# Nanobody variants against a Parcubacteria PilZ domain-containing protein

Target, a PilZ domain-containing protein from the Parcubacteria group: MNHGDERRKSYRANCNLNVGVSGDGKEVRAESLDISETGFKLRSHRRFVPDTRYELSFTLSPEVANIDCVATVAWINKIDDPDIFLTGFTFSEMSQENLLKIRQFIEEKGNSQDDI

Starting nanobody, numbered sequentially along the chain: QVQLVESGGGLVQAGGSLRLSCVVSGSVFSDDNMGWYRQAPGKQRELVAAIFGGDITDYVDSVKGRFTISKDNAKKTVYLQMNSLKPEDTADYFCNLRYVEGFGDRVWGQGTQVTVSS

Computed backbone of the complex, before any changes:
């Protein structure tokens, strides 16, 4: 069995979300490149600290209320110079209400993903 | 299935050195994150050193300048060179893998004991 197939537990929808990441008394804006029910991948110029919890704030669409949650750094990859990082986040504290918003967003993306 | 096997632990005098090895079996990406964690009795497991995608490394402050993490992708092996060992470094040391593009899944080894006597 290919380990790649076992590494993903939920469907990921491609997206481009602006995400506020707060920790250590600072707030940084990052760009989400995907989202699932369990987490997402962010692109940023800041390297986040592994295993560290951060407060996240983002909006799935203009008509949906903002989501505030807590997520933990799962993995980090430096992908370019100057310092551009991809960071995998796993949602650690996510309300059921907000999880349902994410689930619906993923379903809507799956139904209408005609990607360029 | 990916498995991690640590080796190289043992008993060593304070001021001495040890080199831990972690051999990875199974399919992994060269950019998967690898790290060493340690756990002393009654304490939480803590990060000691990590090597991330793009070959960036991180260390807990208490080991900076004394410990070096490295990897050999051809051998699928991650090392922890531990110099100037102190009794406070006594712990079980665990190798850890985190999948790039994963959602928090972690693979752990069984651990190797390091005991530093004064």

All structures and binding outcomes here were predicted by computation, and none was measured.

## 1. S27D and D58Y

Logged S27D and D58Y against the starting design, the first template. Predicted affinity for the target improved.

In CDR2, D58 had only grazed target R47 and P50, whereas Y58 lay against V49 and P50, a nonpolar loop patch suited to an aromatic ring. In CDR1, position 27 traded a backbone hydrogen bond to target H3 for a faint contact with R7. The tyrosine seemed the likelier source of the gain, though it was not tested alone. This variant became the template.

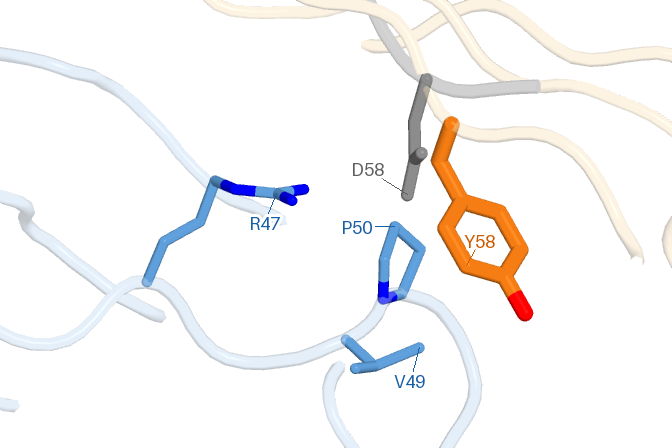
D58Y beside target R47, V49 and P50, with the old side chain in gray, the new one in orange and target residues in blue. The close-ups each come from a single predicted structure, whose polar contacts are dashed; some don't hold up in repeat predictions, and the text doesn't count them.

## 2. Y99T

What Y99T did to predicted binding, relative to the template, was reduce it sharply.

Y99 in CDR3 had rested against target R7. With threonine there, the nanobody could not be placed reliably on the target. An aromatic ring offers arginine a broad face, which a short, branched side chain probably could not replace. The template was kept.

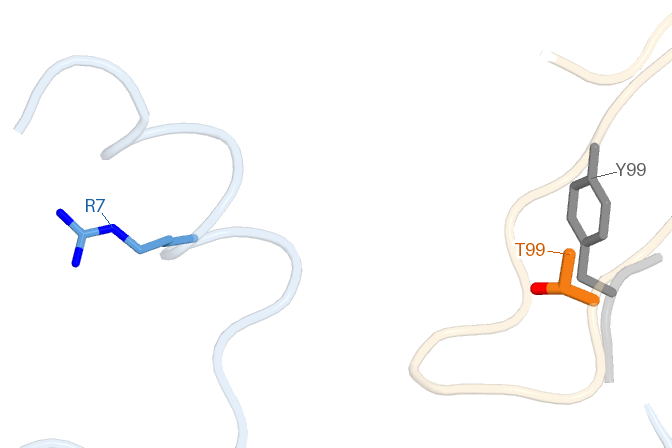
Y99T beside target R7.

## 3. D27N and E101S

On the matter of D27N and E101S, modelled binding suffered badly.

No trustworthy complex emerged. D27 had been marginal, but E101 in CDR3 had formed salt bridges with target R8, R12 and K41 and leaned on W75. Serine has neither the charge nor the reach to serve that basic cluster, making E101S the stronger suspect, although both mutations removed an acid. Neither was retained.

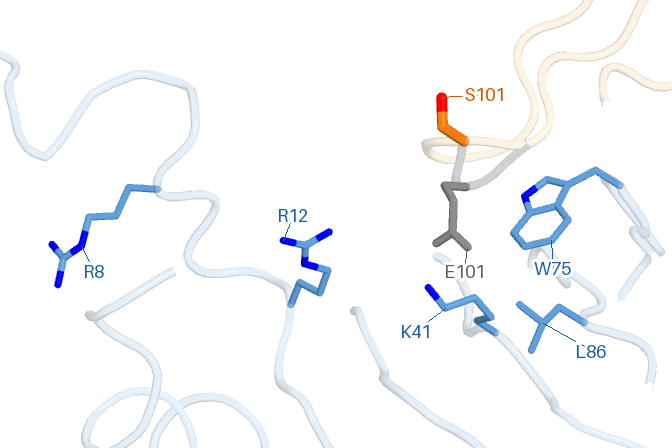
E101S among target R8, R12, K41, W75 and L86.

## 4. G104L and D105E

Once G104L and D105E were introduced, binding was expected to fall far below that of the template.

Both CDR3 residues had made only glancing contacts, G104 with target A74 and T90, and D105 with R7. The variant had no dependable binding geometry, so new contacts could not be read. Leucine may have crowded the target or restricted a loop that needed glycine's flexibility, but the longer acid could also have contributed. The template stood.

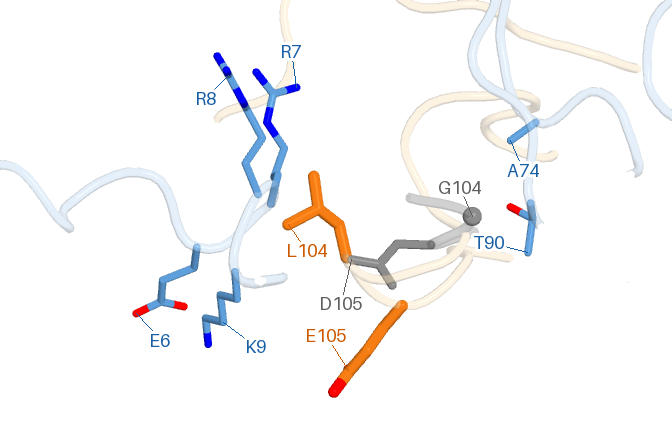
G104L and D105E, laid onto the earlier design's pose, near target E6, R7, R8, K9, A74 and T90.

## 5. F103D

In terms of binding the target, F103D was predicted to make the nanobody far superior to the template.

F103 in CDR3 had lain against target R12, G39 and F40. D103 instead formed a salt bridge with R12, hydrogen-bonded to the backbone of K9 and S10, and touched R8. Binder V100 also gained a backbone hydrogen bond to target R7. A small carboxylate apparently suited this basic loop because it could satisfy both positive charge and backbone amides. The mutation was carried forward.

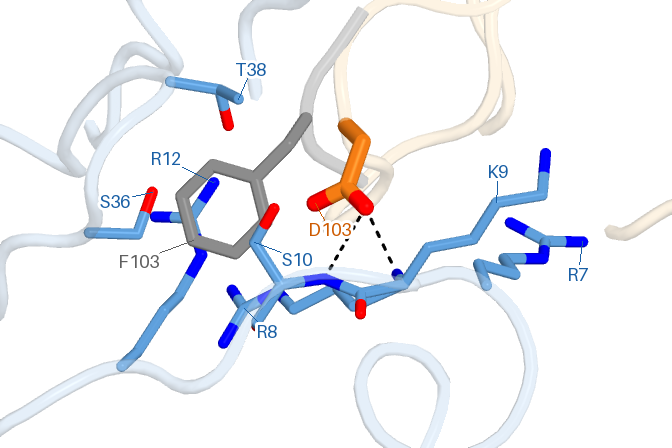
F103D with target R7, R8, K9, S10, R12, S36 and T38.

## 6. D31E and F52L

Logged D31E and F52L. Computed affinity for the target improved.

In CDR1, E31 stayed against target N77 but lost the hydrogen bond D31 had made. In CDR2, L52 kept the nonpolar contacts with target P50 and I76 and gave up R47. Nearby, binder G53 gained backbone hydrogen bonds with target I76 and K78, and binder I56 reached target F85. The smaller leucine may have let CDR2 settle against the target strand, although the two mutations were not separated. Both entered the template.

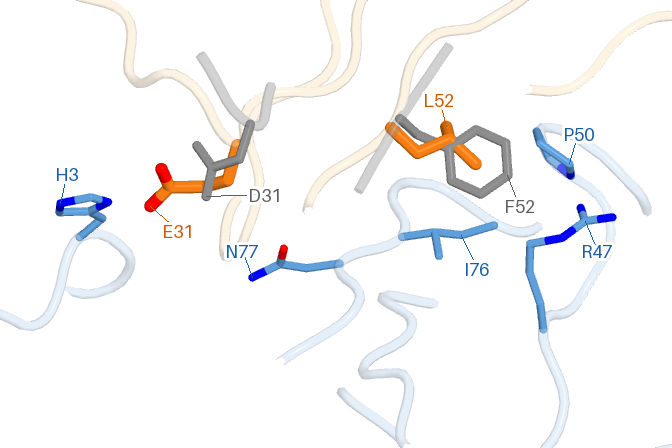
F52L and D31E with target H3, R47, P50, I76 and N77.

## 7. G102A and R106E

What G102A and R106E did to predicted binding was essentially nothing.

A102 preserved the backbone hydrogen bond to target W75 but lost the one to R12. Reversing the charge at 106, also in CDR3, removed a salt bridge to target D51 and left no persistent contact. That bridge appeared dispensable, perhaps because binder Y37 and R98 also engaged D51. The template was unchanged.

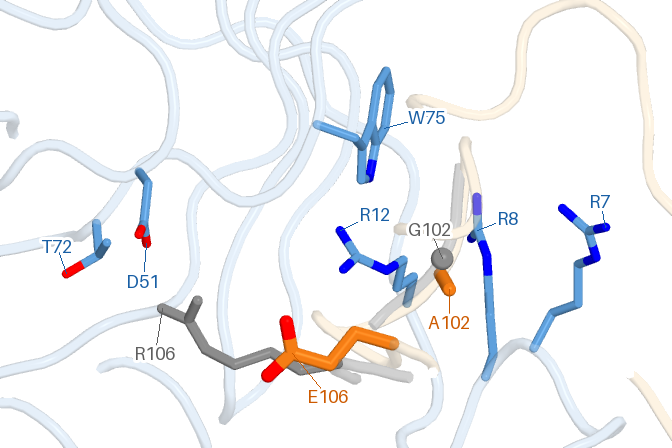
G102A and R106E with target R7, R8, R12, D51, T72 and W75.

## 8. D32R

On the matter of D32R, predicted binding suffered severely.

D32 in CDR1 had formed a salt bridge with target R7. With arginine in its place, no credible bound arrangement was found. The mutation presumably replaced attraction with repulsion and added bulk beside an already basic loop. D32 stayed.

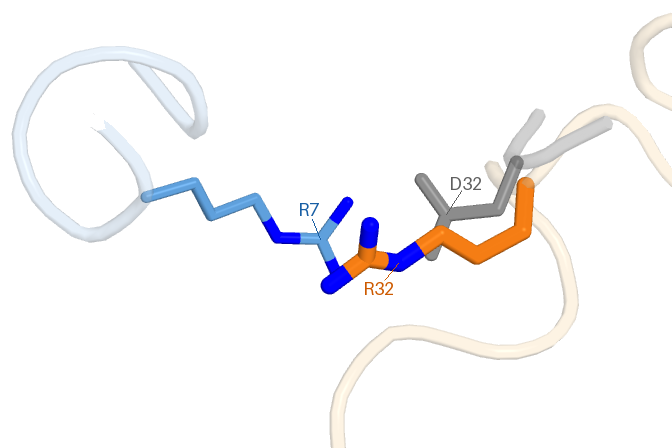
D32R, laid onto the earlier design's pose, beside target R7.

## 9. Y58I

Once Y58I was considered, binding was expected to decrease steeply relative to the template.

I58 still touched target P50 but no longer reached V49, and binder framework residue L47 lost its own contact with P50. Hydrophobicity alone was evidently insufficient: the length and flat face of tyrosine probably covered this patch better. Y58 was retained.

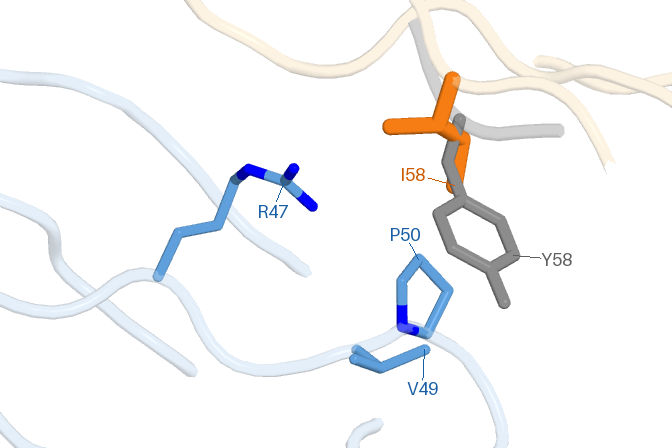
Y58I beside target R47, V49 and P50.

## 10. G53A

In terms of binding the target, G53A was predicted to leave the nanobody inferior to the template.

G53 in CDR2 had paired its backbone with those of target I76 and K78. A53 touched N77 but lost that pairing. Even a methyl group seemed enough to disturb the close approach, whether by crowding or by changing the backbone's preferred shape. The mutation was dropped.

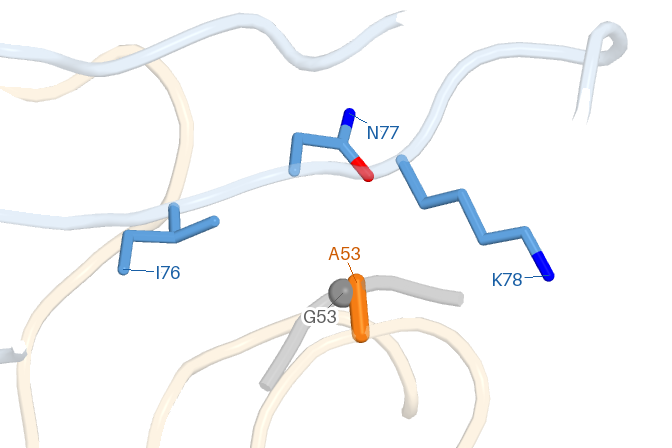
G53A beside target I76, N77 and K78.

## 11. L52V and D103A

Logged L52V and D103A. Predicted affinity for the target worsened.

The shorter V52 held target I76 but lost P50. A103 kept contact with target R8 but, lacking a carboxylate, lost the R12 salt bridge and the hydrogen bonds to K9 and S10. New contacts, including a salt bridge from binder D55 to target K78, apparently did not compensate. Either mutation could have caused the decline, and neither was kept.

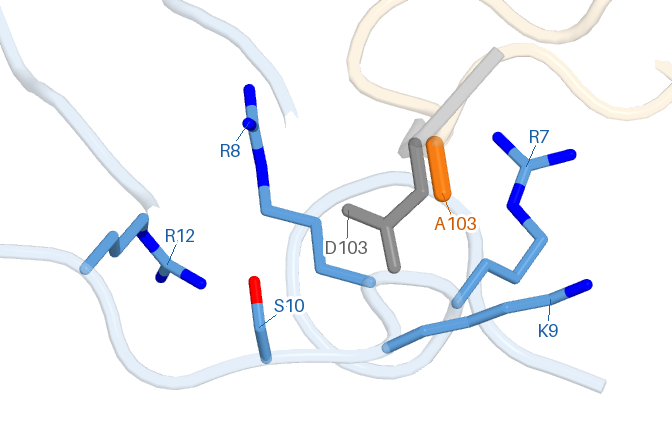
D103A with target R7, R8, K9, S10 and R12.

## 12. G102S

What G102S did to modelled binding, relative to the template, was next to nothing.

Like alanine before it, serine kept the backbone hydrogen bond to target W75 and lost the one to R12. This suggested that the position tolerated a small side chain and that the bond to R12 mattered little. The template kept its glycine.

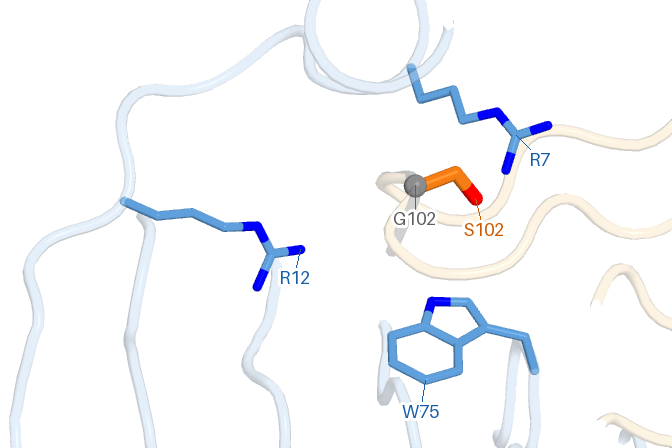
G102S with target R7, R12 and W75.

## 13. D27F

On the matter of D27F, predicted binding was largely unaffected.

Aspartate and phenylalanine both merely brushed target R7. Such different side chains giving similar results implied that position 27 lay outside the working interface. It also strengthened the case for D58Y in variant 1 and against E101S in variant 3. D27 remained.

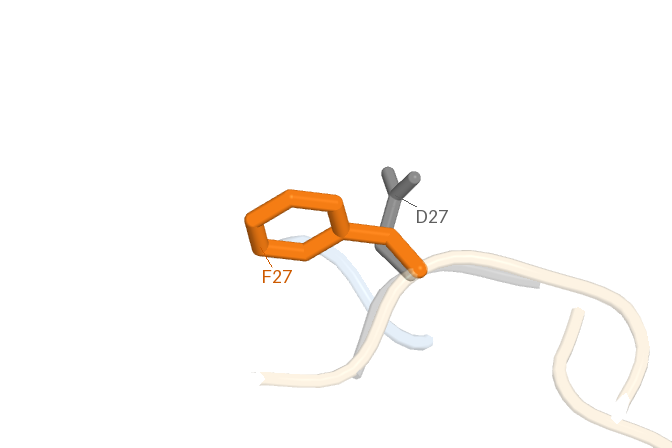
D27F, with no target residue close enough to be drawn.

## 14. Y58Q and G102T

Once Y58Q and G102T were combined, binding was expected to drop well below that of the template.

Q58, like I58, touched target P50 but missed V49. T102 kept the backbone hydrogen bond to target W75, lost the one to R12 and pressed against R7. Neighboring binder D103 lost its contacts with target R8 and K9, while gaining a hydrogen bond to S10. Losing the ring at 58 could have been enough, though the branched threonine may also have displaced CDR3. The template stood.

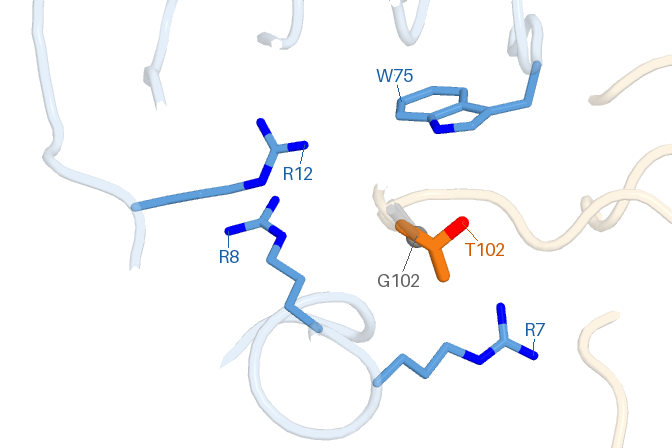
G102T with target R7, R8, R12 and W75.

## 15. D103F

In terms of binding the target, D103F was predicted to make the nanobody inferior to the template.

The restored phenylalanine rested against target R12 without the salt bridge, the hydrogen bonds to K9 and S10, or the R8 contact. This reversal supported the reading of variant 5, that the loop preferred a carboxylate to nonpolar bulk. D103 was kept.

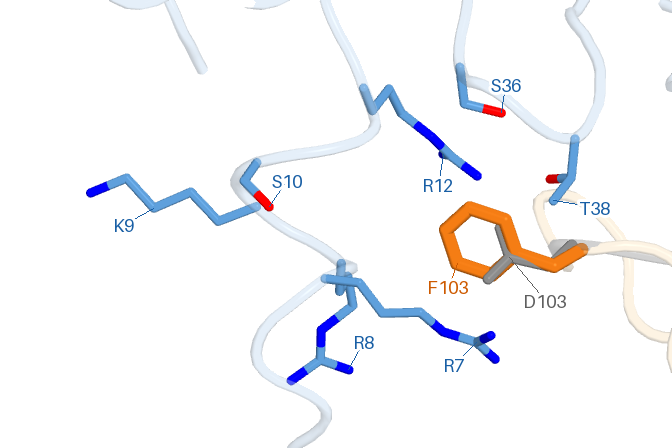
D103F with target R7, R8, K9, S10, R12, S36 and T38.

## 16. Y99F

Logged Y99F. Predicted affinity for the target was maintained.

F99 lay against target R7 just as tyrosine had. Binder D27 came near the like-charged target E6, with no evident cost. Taken with Y99T, the result suggested that the ring mattered and its hydroxyl did not. The template was unchanged.

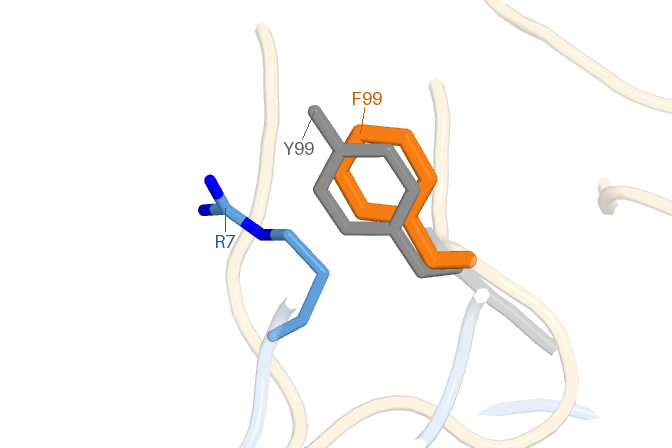
Y99F beside target R7.

## 17. N33M and G104W

What N33M and G104W did to predicted binding was reduce it greatly.

In CDR1, M33 stayed against target W75 but could not reproduce the hydrogen bond from N33 to the I76 backbone. W104 made broad contact with target R12, F40, A74, W75, G88 and F89, but the nanobody shifted. Binder F29 and D32 lost target R7, and binder R98 lost its salt bridge to target D51. Tryptophan may have made room for itself at the expense of these anchors, though its effect was not separated from that of N33M. Neither was adopted.

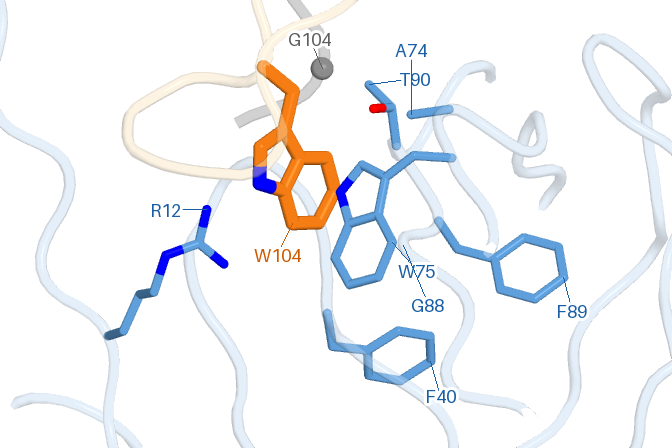
G104W among target R12, F40, A74, W75, G88, F89 and T90.

## Final design and the target's preferences

The best design was variant 6, carrying S27D, D31E, F52L, D58Y and F103D. It was predicted to bind far better than the start, with a confidently modelled interface.

Final sequence: QVQLVESGGGLVQAGGSLRLSCVVSGDVFSEDNMGWYRQAPGKQRELVAAILGGDITYYVDSVKGRFTISKDNAKKTVYLQMNSLKPEDTADYFCNLRYVEGDGDRVWGQGTQVTVSS

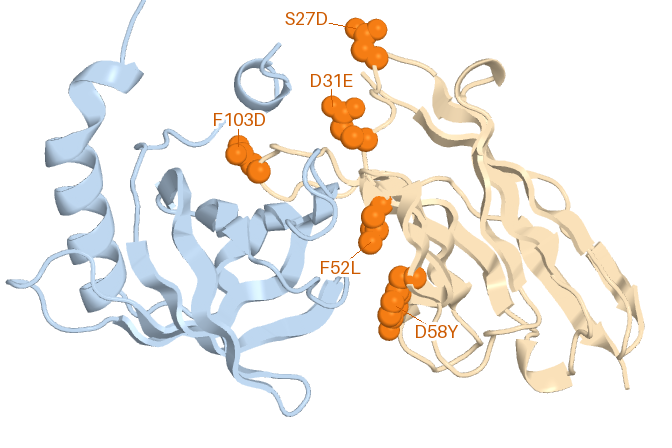
The final complex, with the target in pale blue, the binder in pale orange and side chains that differ from the start as orange spheres.

Against the target's basic R7–R12 loop and nearby K41, the predictions favored acids at binder positions 32, 103 and probably 101, with an aromatic ring at 99 against R7. Along the target's W75–K78 strand, they favored backbone hydrogen bonding, with glycine at binder 53, a small residue at 102 and possibly asparagine at 33. The nonpolar patch of target V49, P50 and I76 was best served by tyrosine at binder 58 and, less certainly, leucine at 52. Binder Y37 and R98 held target D51 but were never varied, while positions 27 and 106 appeared permissive.

The predictions argued against a positive charge at binder 32, losing the ring at 58 or 99, removing the acid at 103 and adding even a methyl group at 53. Bulk at 104 also looked unfavorable, although it was only tested alongside other mutations.